# Designing a minibinder against a CopY family transcriptional regulator

A helical protein surface that mixes nonpolar and charged side chains poses a chemical problem: a binder must cover the oily groups without stranding the charges away from water. Here that surface belongs to a CopY family transcriptional regulator from Actinomycetes, and the binder has 63 residues. All structures and binding outcomes are computed predictions, with no measurements behind them.

Target sequence: MTQFGELEAAIMDAVWAAGRPLRVREVLERLDRDPEPAYNTVHTVTEILHRKGWLSKEKDGRAFRYGATKTREDYVAGLMGDALAVAEDRTATLARFVQQMQPREAEELHRLLGQAAAGEASK

Starting binder: SNFLDDPEWAISFAKVLGALAKKFRNDKEFFSFLVSLLKKILEKTKSEEVKETIRKILEELSQ

The two are predicted to dock like this:
């Protein structure tokens, strides 16, 4: 799975934050970018996200509304899952990923990972 | 002060672990490890919201 581009990420953030399907005009208004993107640019990238399966497209009068079909957590899990799919040792790979987080968060996760791994090994 | 007590972060992390467990259901060792990690978070967290989220995830994974 390929990481979102800047505008793709901004559009998904807007739709996820809204919690409901949006028209492209509403997406544009929520982006709060300087300079503001052109309407046609936002529409094109919204359509790309729909073709990629990240947005549903529903007719709303003469226009369309776009809603998220997958959560932010689904996006993160997809990226992590693709990396883990090529790993020889997925547990070790996840542990190394956690080691790259903020030191405080990494320390707590290392403890929990060690406890889980130790229980598994003792069987 | 403990990140496991921040419900917003912990819920997101738990949901990621759940989605990974569904994806790797056929890797029995890794799946078991992910479930064990979810159970450890459930045990350690003081947040009822985090507990309820993880209970739902674990129930779904047991299907």
């Amino acid at each position: 799975m390929t990481q979102f581009g800047e505008l793709e990420a901004a559009i998904m953030d807007a739709v996820w934050a809204a919690g409901r399907p949006l028209r492209v005009r509403e997406v544009l208004e929520r982006l709060d970018r300087d300079p503001e993107p052109a309407y046609n640019t936002v529409h094109t990238v919204t359509e790309i996200l729909h073709r990629k399966g990240w947005l549903s497209k529903e007719k709303d009068g003469r226009a369309f509304r776009y809603g998220a079909t997958k959560t932010r957590e689904d996006y993160v899990a997809g990226l992590m899952g693709d990396a883990l799919a090529v790993a020889e040792d997925r547990t070790a790979t996840l542990a190394r990923f956690v080691q790259q987080m903020q030191p405080r968060e990494a320390e707590e996760l290392h403890r929990l990972l060690g406890q889980a791994a130790a229980g598994e090994a003792s069987k | 002060s403990n990140f496991l007590d921040d419900p917003e972060w912990a819920i997101s992390f738990a949901k990621v672990l759940g989605a990974l467990a569904k994806k790797f259901r056929n890797d029995k060792e890794f799946f078991s490890f992910l479930v064990s990690l979810l159970k450890k978070i459930l045990e350690k967290t003081k947040s009822e919201e985090v507990k309820e989220t993880i209970r739902k995830i674990l129930e779904e994974l047991s299907q």

Each variant is made from, and compared with, the template, meaning the best design so far. Residues belong to the binder unless identified as the target's.

## Helices 1 and 2 and the neighboring loops

Which way does predicted affinity move with Leu20Phe + Lys23His + Asp27Trp + Phe30Asp?

Result: Downward. The mutations add rings to helix 1 and the following loop, and a charge to helix 2. Neither this variant nor the starting binder docks reliably, so contacts cannot explain the decline.

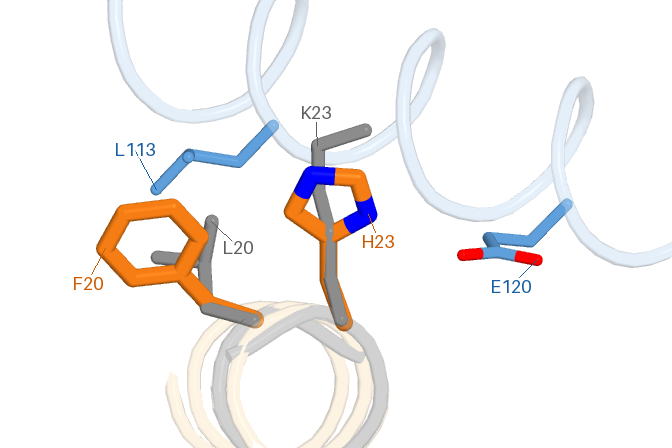
Leu20Phe + Lys23His, superposed near target Leu113 and Glu120, with old side chains gray, new ones orange and target residues blue. Only one of the repeated predictions is pictured each time, with dashes for its possible hydrogen bonds; the description keeps to bonds found in a majority of the models.

Is the Lys15His + Leu37Tyr variant expected to hold the target more tightly?

Result: Seemingly not; its predicted grip loosens. Helices 1 and 2 each gain a polar ring, but where these meet the target is uncertain.

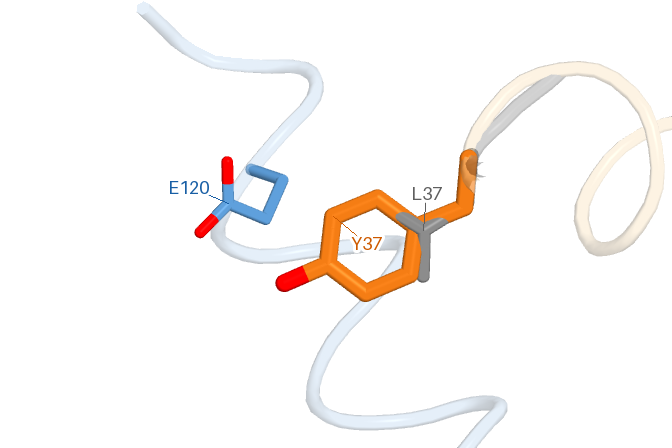
Leu37Tyr, superposed near target Glu120.

After Phe3Glu + Leu20Met, does the modelled binder attach better?

Result: No, it is predicted to attach less well. An early loop residue turns acidic and a helix 1 side chain becomes more flexible, with no dependable pose to interpret.

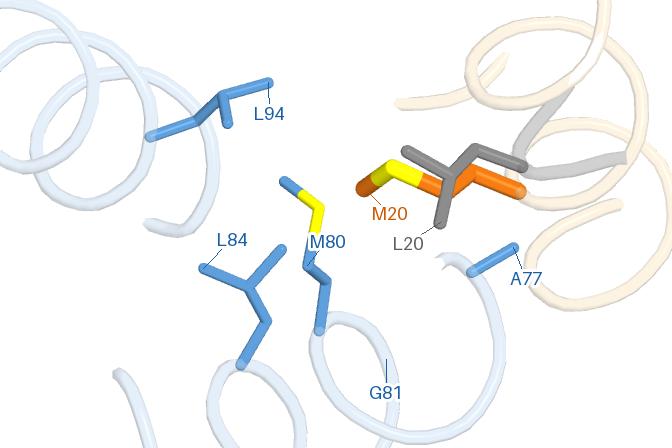
Leu20Met among target Ala77, Met80 and Leu84.

Does Lys23Arg + Asp27Leu + Phe30Tyr + Ser36Asn leave predicted binding better or worse?

Result: Worse. The connecting loop loses a charge and helix 2 becomes more polar. Placement remains unresolved, and the starting binder is still the template.

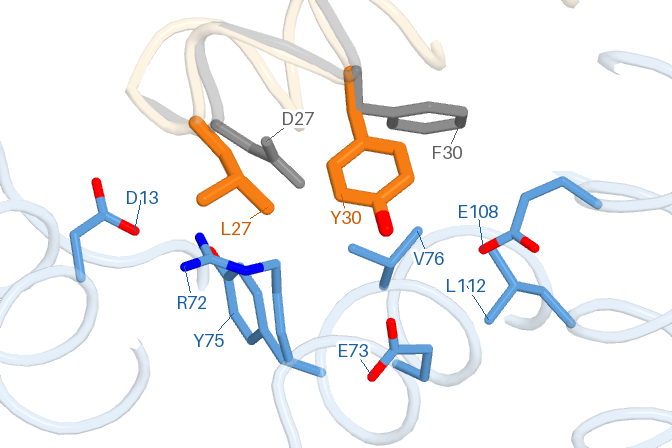
Phe30Tyr + Asp27Leu, superposed near target Glu73, Val76 and Leu112.

Could Glu29Lys + Phe33Leu weaken the modelled interaction?

Result: Unlikely; it is predicted to strengthen it, and this becomes the template. The binder now has a credible pose. On helix 2, Leu33 nestles against target Thr91, Leu113, Ala116, Ala117 and Glu120, while Lys29 grazes that glutamate. Leucine may fit more easily here, and lysine may relieve charge repulsion, but their effects are not separated.

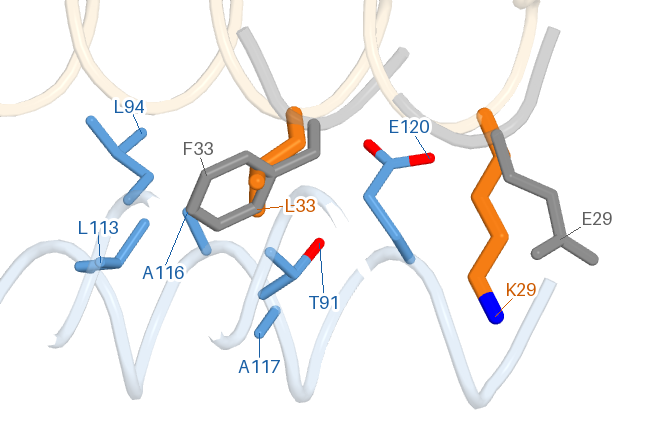
Phe33Leu + Glu29Lys beside target Thr91, Leu113 and Glu120.

## Along the helical contact face

Where does Lys23Leu + Lys40Tyr take the predicted affinity?

Result: Steeply downward. In the template, Lys23 rests on target Gly81, and Lys40 lies along target Leu112, Gln115 and Ala116. Replacing both removes two positive charges and leaves no reliable pose from which to apportion blame.

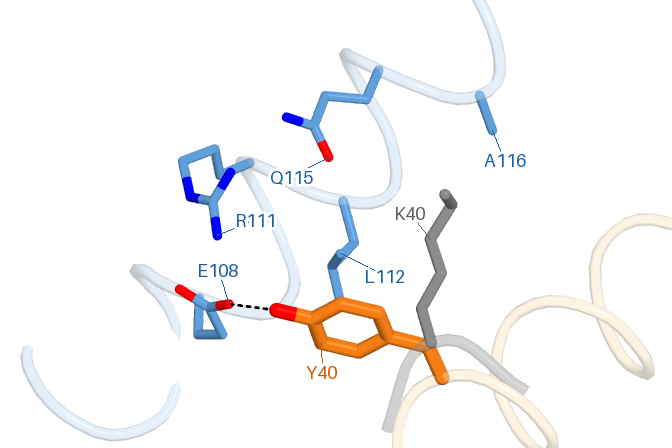
Lys40Tyr near target Glu108, Leu112 and Gln115.

Does Phe3Val + Lys15Gly + Phe24Pro + Ser36Thr give a tighter modelled hold?

Result: Seemingly not; the predicted grip loosens greatly, and docking becomes uncertain. The template's Phe3 meets target Glu105, Glu108 and Leu109, Lys15 meets target Glu73, and Phe24 covers target Gly81, Leu84, Ala85 and Arg90. Both rings go, and glycine and proline may also destabilize helix 1.

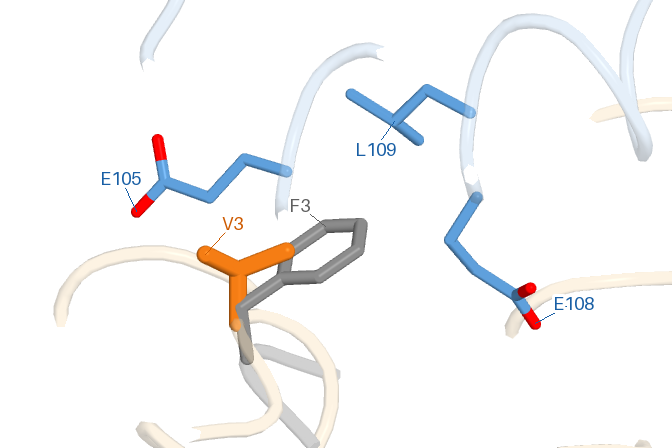
Phe3Val, superposed near target Glu105, Glu108 and Leu109.

Is better attachment expected after Leu20Val + Phe30Met + Leu33Phe + Lys44Arg?

Result: No, predicted attachment is far poorer. Leu20 and Phe30 converge on target Leu84 from different helices in the template. Shrinking both could loosen that nonpolar cluster, although the variant cannot be placed well enough to tell.

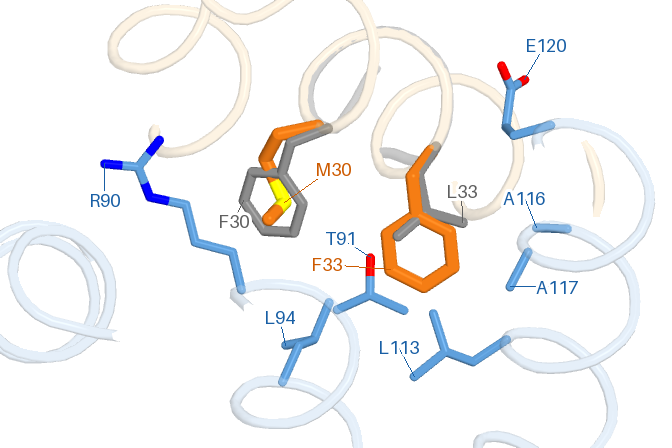
Leu33Phe + Phe30Met, superposed near target Arg90, Thr91 and Leu94.

Is predicted binding better or worse with Ala19Ile?

Result: Far better, and the mutation joins the template. On helix 1, Ala19 only brushes target Ala77, whereas Ile19 sits against target Glu73, Asp74 and Ala77. The larger side chain probably fills empty space at the interface. Even acidic residues offer carbon atoms for nonpolar packing.

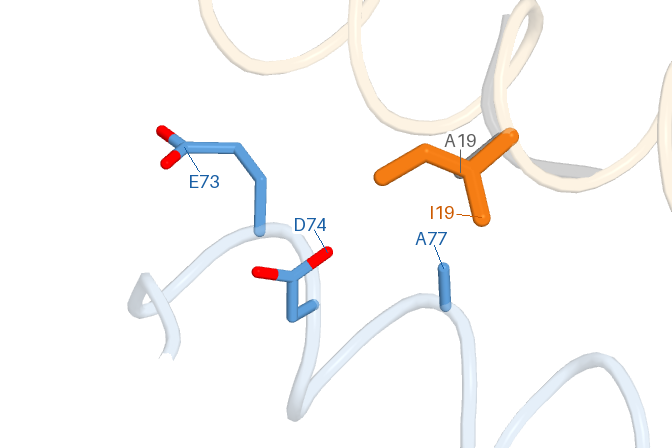
Ala19Ile beside target Glu73, Asp74 and Ala77.

Could Trp9Met + Val16Trp + Leu33Phe + Lys40Phe weaken the computed interaction?

Result: Yes, a large loss is predicted, with no trustworthy pose. Methionine cannot reproduce the hydrogen bond from Trp9, in helix 1, to target Glu105. Tryptophan may also be too bulky where Val16 meets target Glu73, Val76 and Ala77.

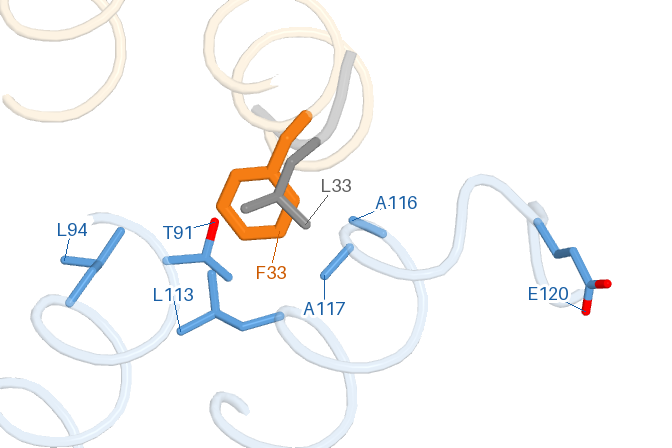
Leu33Phe among target Thr91, Leu113 and Ala116.

In which direction does Val16Ile + Lys40Trp move predicted affinity?

Result: Downward. Ile16 additionally reaches target Met80, while Trp40 keeps target Leu112 but exchanges target Gln115 and Ala116 for Glu108 and Leu109. Meanwhile Trp9 loses its packing against target Glu105 and Leu109, and Phe3 trades target Glu108 for Ala106. The new ring may compete with these neighbors for the same surface.

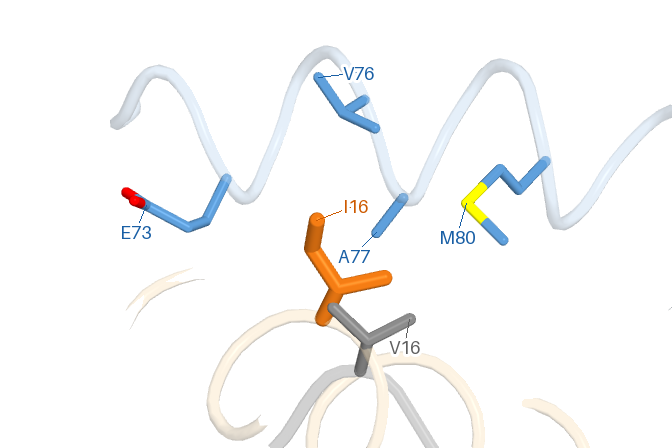
Val16Ile beside target Glu73, Val76, Ala77 and Met80.

Does the Trp9Gln + Leu20Phe + Phe30Ala + Leu33Phe variant hold on more tightly in the model?

Result: Seemingly not; its predicted grip is much looser and its position unclear. Among several possible causes, alanine cannot span target Leu84, Arg90 and Leu94 as Phe30 does, and glutamine offers target Met101 less nonpolar surface than Trp9.

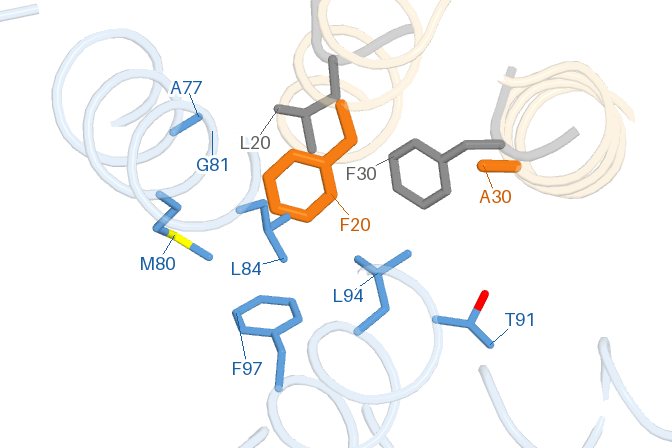
Leu20Phe + Phe30Ala near target Met80, Leu84 and Leu94.

After Leu4Tyr + Phe13Ile + Val16Trp + Asp27Asn, does the modelled binder attach better?

Result: No, it is predicted to attach far less well, without a settled pose. Neutral asparagine cannot keep the salt bridge from Asp27 to target Arg90. Removing the Phe13 ring from target Met101 and Leu109, or crowding position 16, may also contribute.

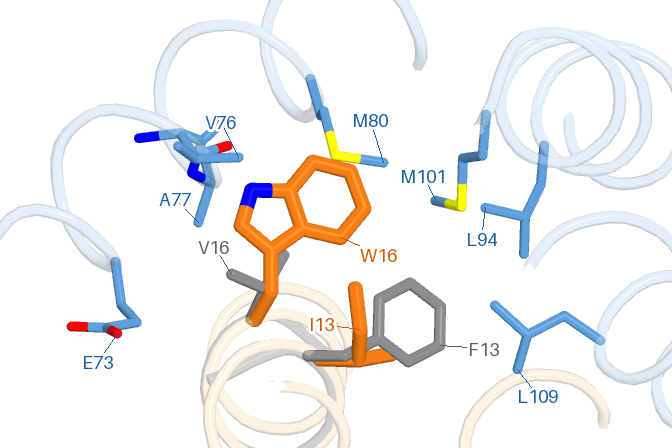
Val16Trp + Phe13Ile, superposed near target Val76, Met80 and Met101.

Does Asn2Ser + Lys40Trp make predicted binding better or worse?

Result: Worse. Ser2 skims target Arg104 and Glu105, where Asn2 has no lasting contact. Trp40 again turns toward target Glu108 and Leu109, while Phe3 loses target Glu108, Ser32 loses target Glu120 and Leu33 loses target Ala116. On this template, tryptophan seems to cost packing elsewhere.

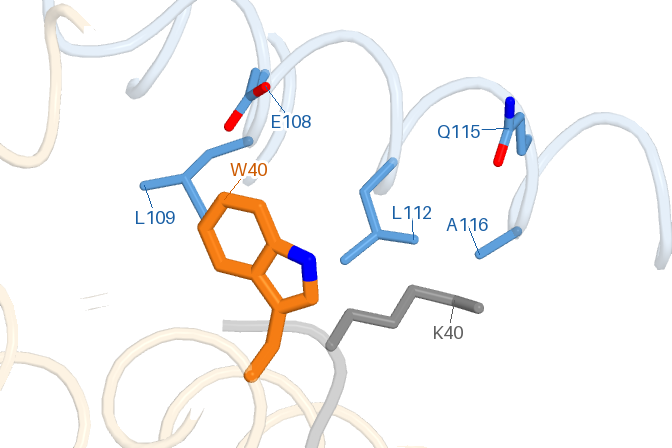
Lys40Trp near target Glu108, Leu109 and Leu112.

Might Ile19Val + Phe24Leu weaken the modelled interaction?

Result: Yes, it is expected to weaken it severely. Both mutations trim helix 1 side chains, one over target Glu73, Asp74 and Ala77, the other over target Gly81, Leu84, Ala85 and Arg90. Lost coverage is a plausible cause, though no reliable pose confirms it.

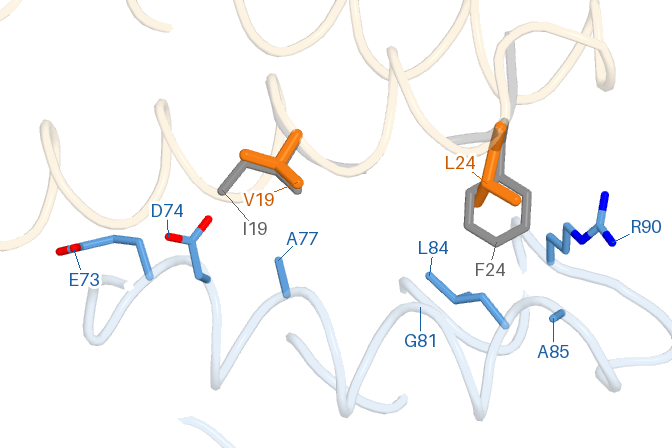
Phe24Leu + Ile19Val, superposed near target Ala77, Gly81 and Ala85.

## Helix 2 between the target's helices

Which way does predicted affinity go with Leu33Phe alone?

Result: Downward. The ring keeps target Thr91 and gains target Leu94, but gives up target Leu113, Ala116 and Ala117. The binder shifts, and Phe3 leaves target Glu105, Glu108 and Leu109. With these neighbors, leucine apparently fits better.

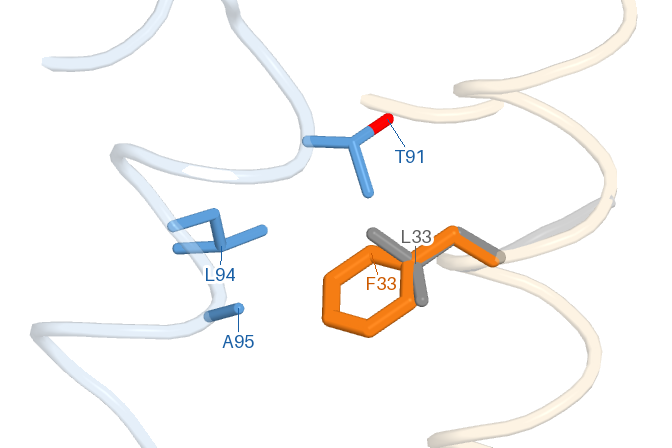
Leu33Phe, superposed near target Thr91, Leu94 and Ala95.

Is the Glu8Gln + Leu33Phe + Ser36Leu + Lys40Trp variant expected to hold on more tightly?

Result: Seemingly yes; its predicted grip tightens, and all four mutations enter the template. In a shifted pose, Phe33 bridges target Thr91, Leu94 and Ala95 on one side and target Leu112, Leu113 and Ala116 on the other. Where Ser36 meets only target Ala116, Leu36 adds target Leu112 and Gln115. Trp40 lies against target Glu105, Leu109 and Leu112 and hydrogen-bonds to target Glu108. Phe3 relocates to target Met101 and Gln102, and Asn2 hydrogen-bonds to that glutamine.

Since Phe33 alone is unfavorable, its surroundings evidently matter. Leu36 may support a pose that accommodates both helix 2 rings, but it is not isolated from Trp40 or from Gln8, which makes no steady contact.

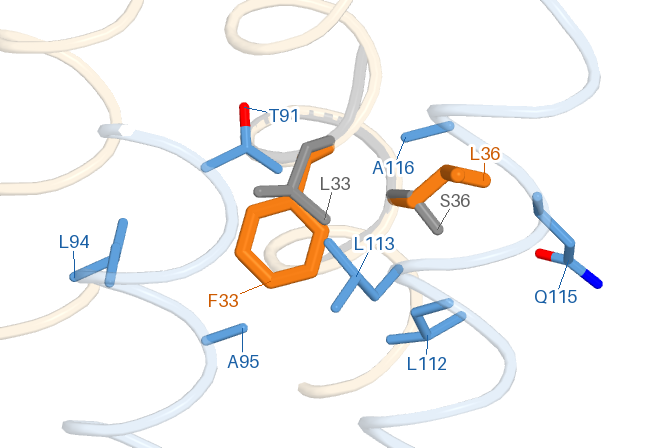
Leu33Phe + Ser36Leu, superposed near target Leu94, Leu112 and Ala116.

## The amino-terminal edge

After Asn2Ser + Leu42Lys, does the modelled binder attach better?

Result: No, predicted attachment is about as before, and the template stays. Serine preserves the loop's hydrogen bond to target Gln102, while position 42 on helix 2 has no lasting target contact with either side chain.

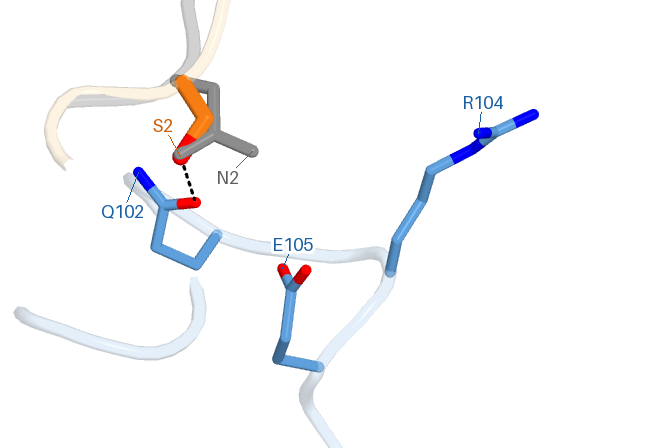
Asn2Ser near target Gln102, Arg104 and Glu105.

Could Trp9Phe weaken the computed interaction?

Result: Unlikely; it is predicted to stay similar, and the template keeps Trp9. Either ring rests on target Met101, although Phe33 loses target Ala116 in the variant. Trp9 no longer hydrogen-bonds to target Glu105 in this template, which may explain why phenylalanine suffices.

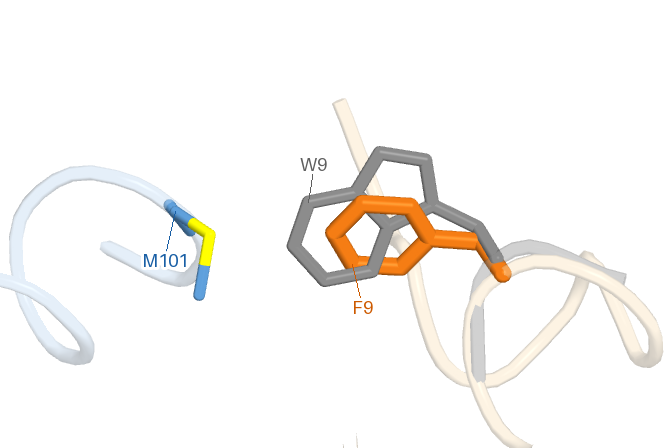
Trp9Phe beside target Met101.

## The whole interface

The best design carries Glu8Gln + Ala19Ile + Glu29Lys + Ser36Leu + Lys40Trp, with position 33 back at its original phenylalanine. It has a confident pose and is predicted to bind far better than the start.

Final binder: SNFLDDPQWAISFAKVLGILAKKFRNDKKFFSFLVLLLKWILEKTKSEEVKETIRKILEELSQ

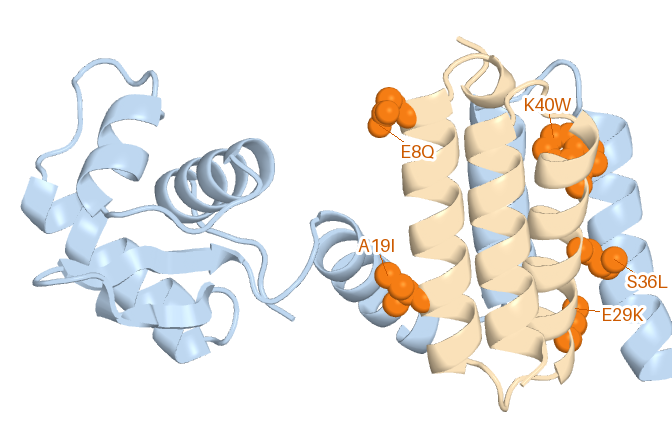
The final complex, with the target pale blue, the binder pale orange and side chains that differ from the start as orange spheres.

The predictions favor a broad nonpolar face across two helices. On helix 1, Ile19 over target Ala77 is the clearest single gain, alongside compact Val16, aliphatic Leu20 and aromatic Phe13 and Phe24. On helix 2, Phe30 covers target Leu84 and Leu94, while Phe33, Leu36 and Trp40 are favored as a group around target Leu112.

Polar partners frame this face in the model: Asp27 pairs with target Arg90, Lys44 with target Glu108, and asparagine or serine at position 2 with target Gln102. Position 9 accepts tryptophan or phenylalanine.

The predictions disfavor combinations that shrink positions 19, 24 or 30, enlarge position 16 or neutralize Asp27, though these changes are never isolated. They also caution against introducing Phe33 or Trp40 without the accompanying helix 2 changes.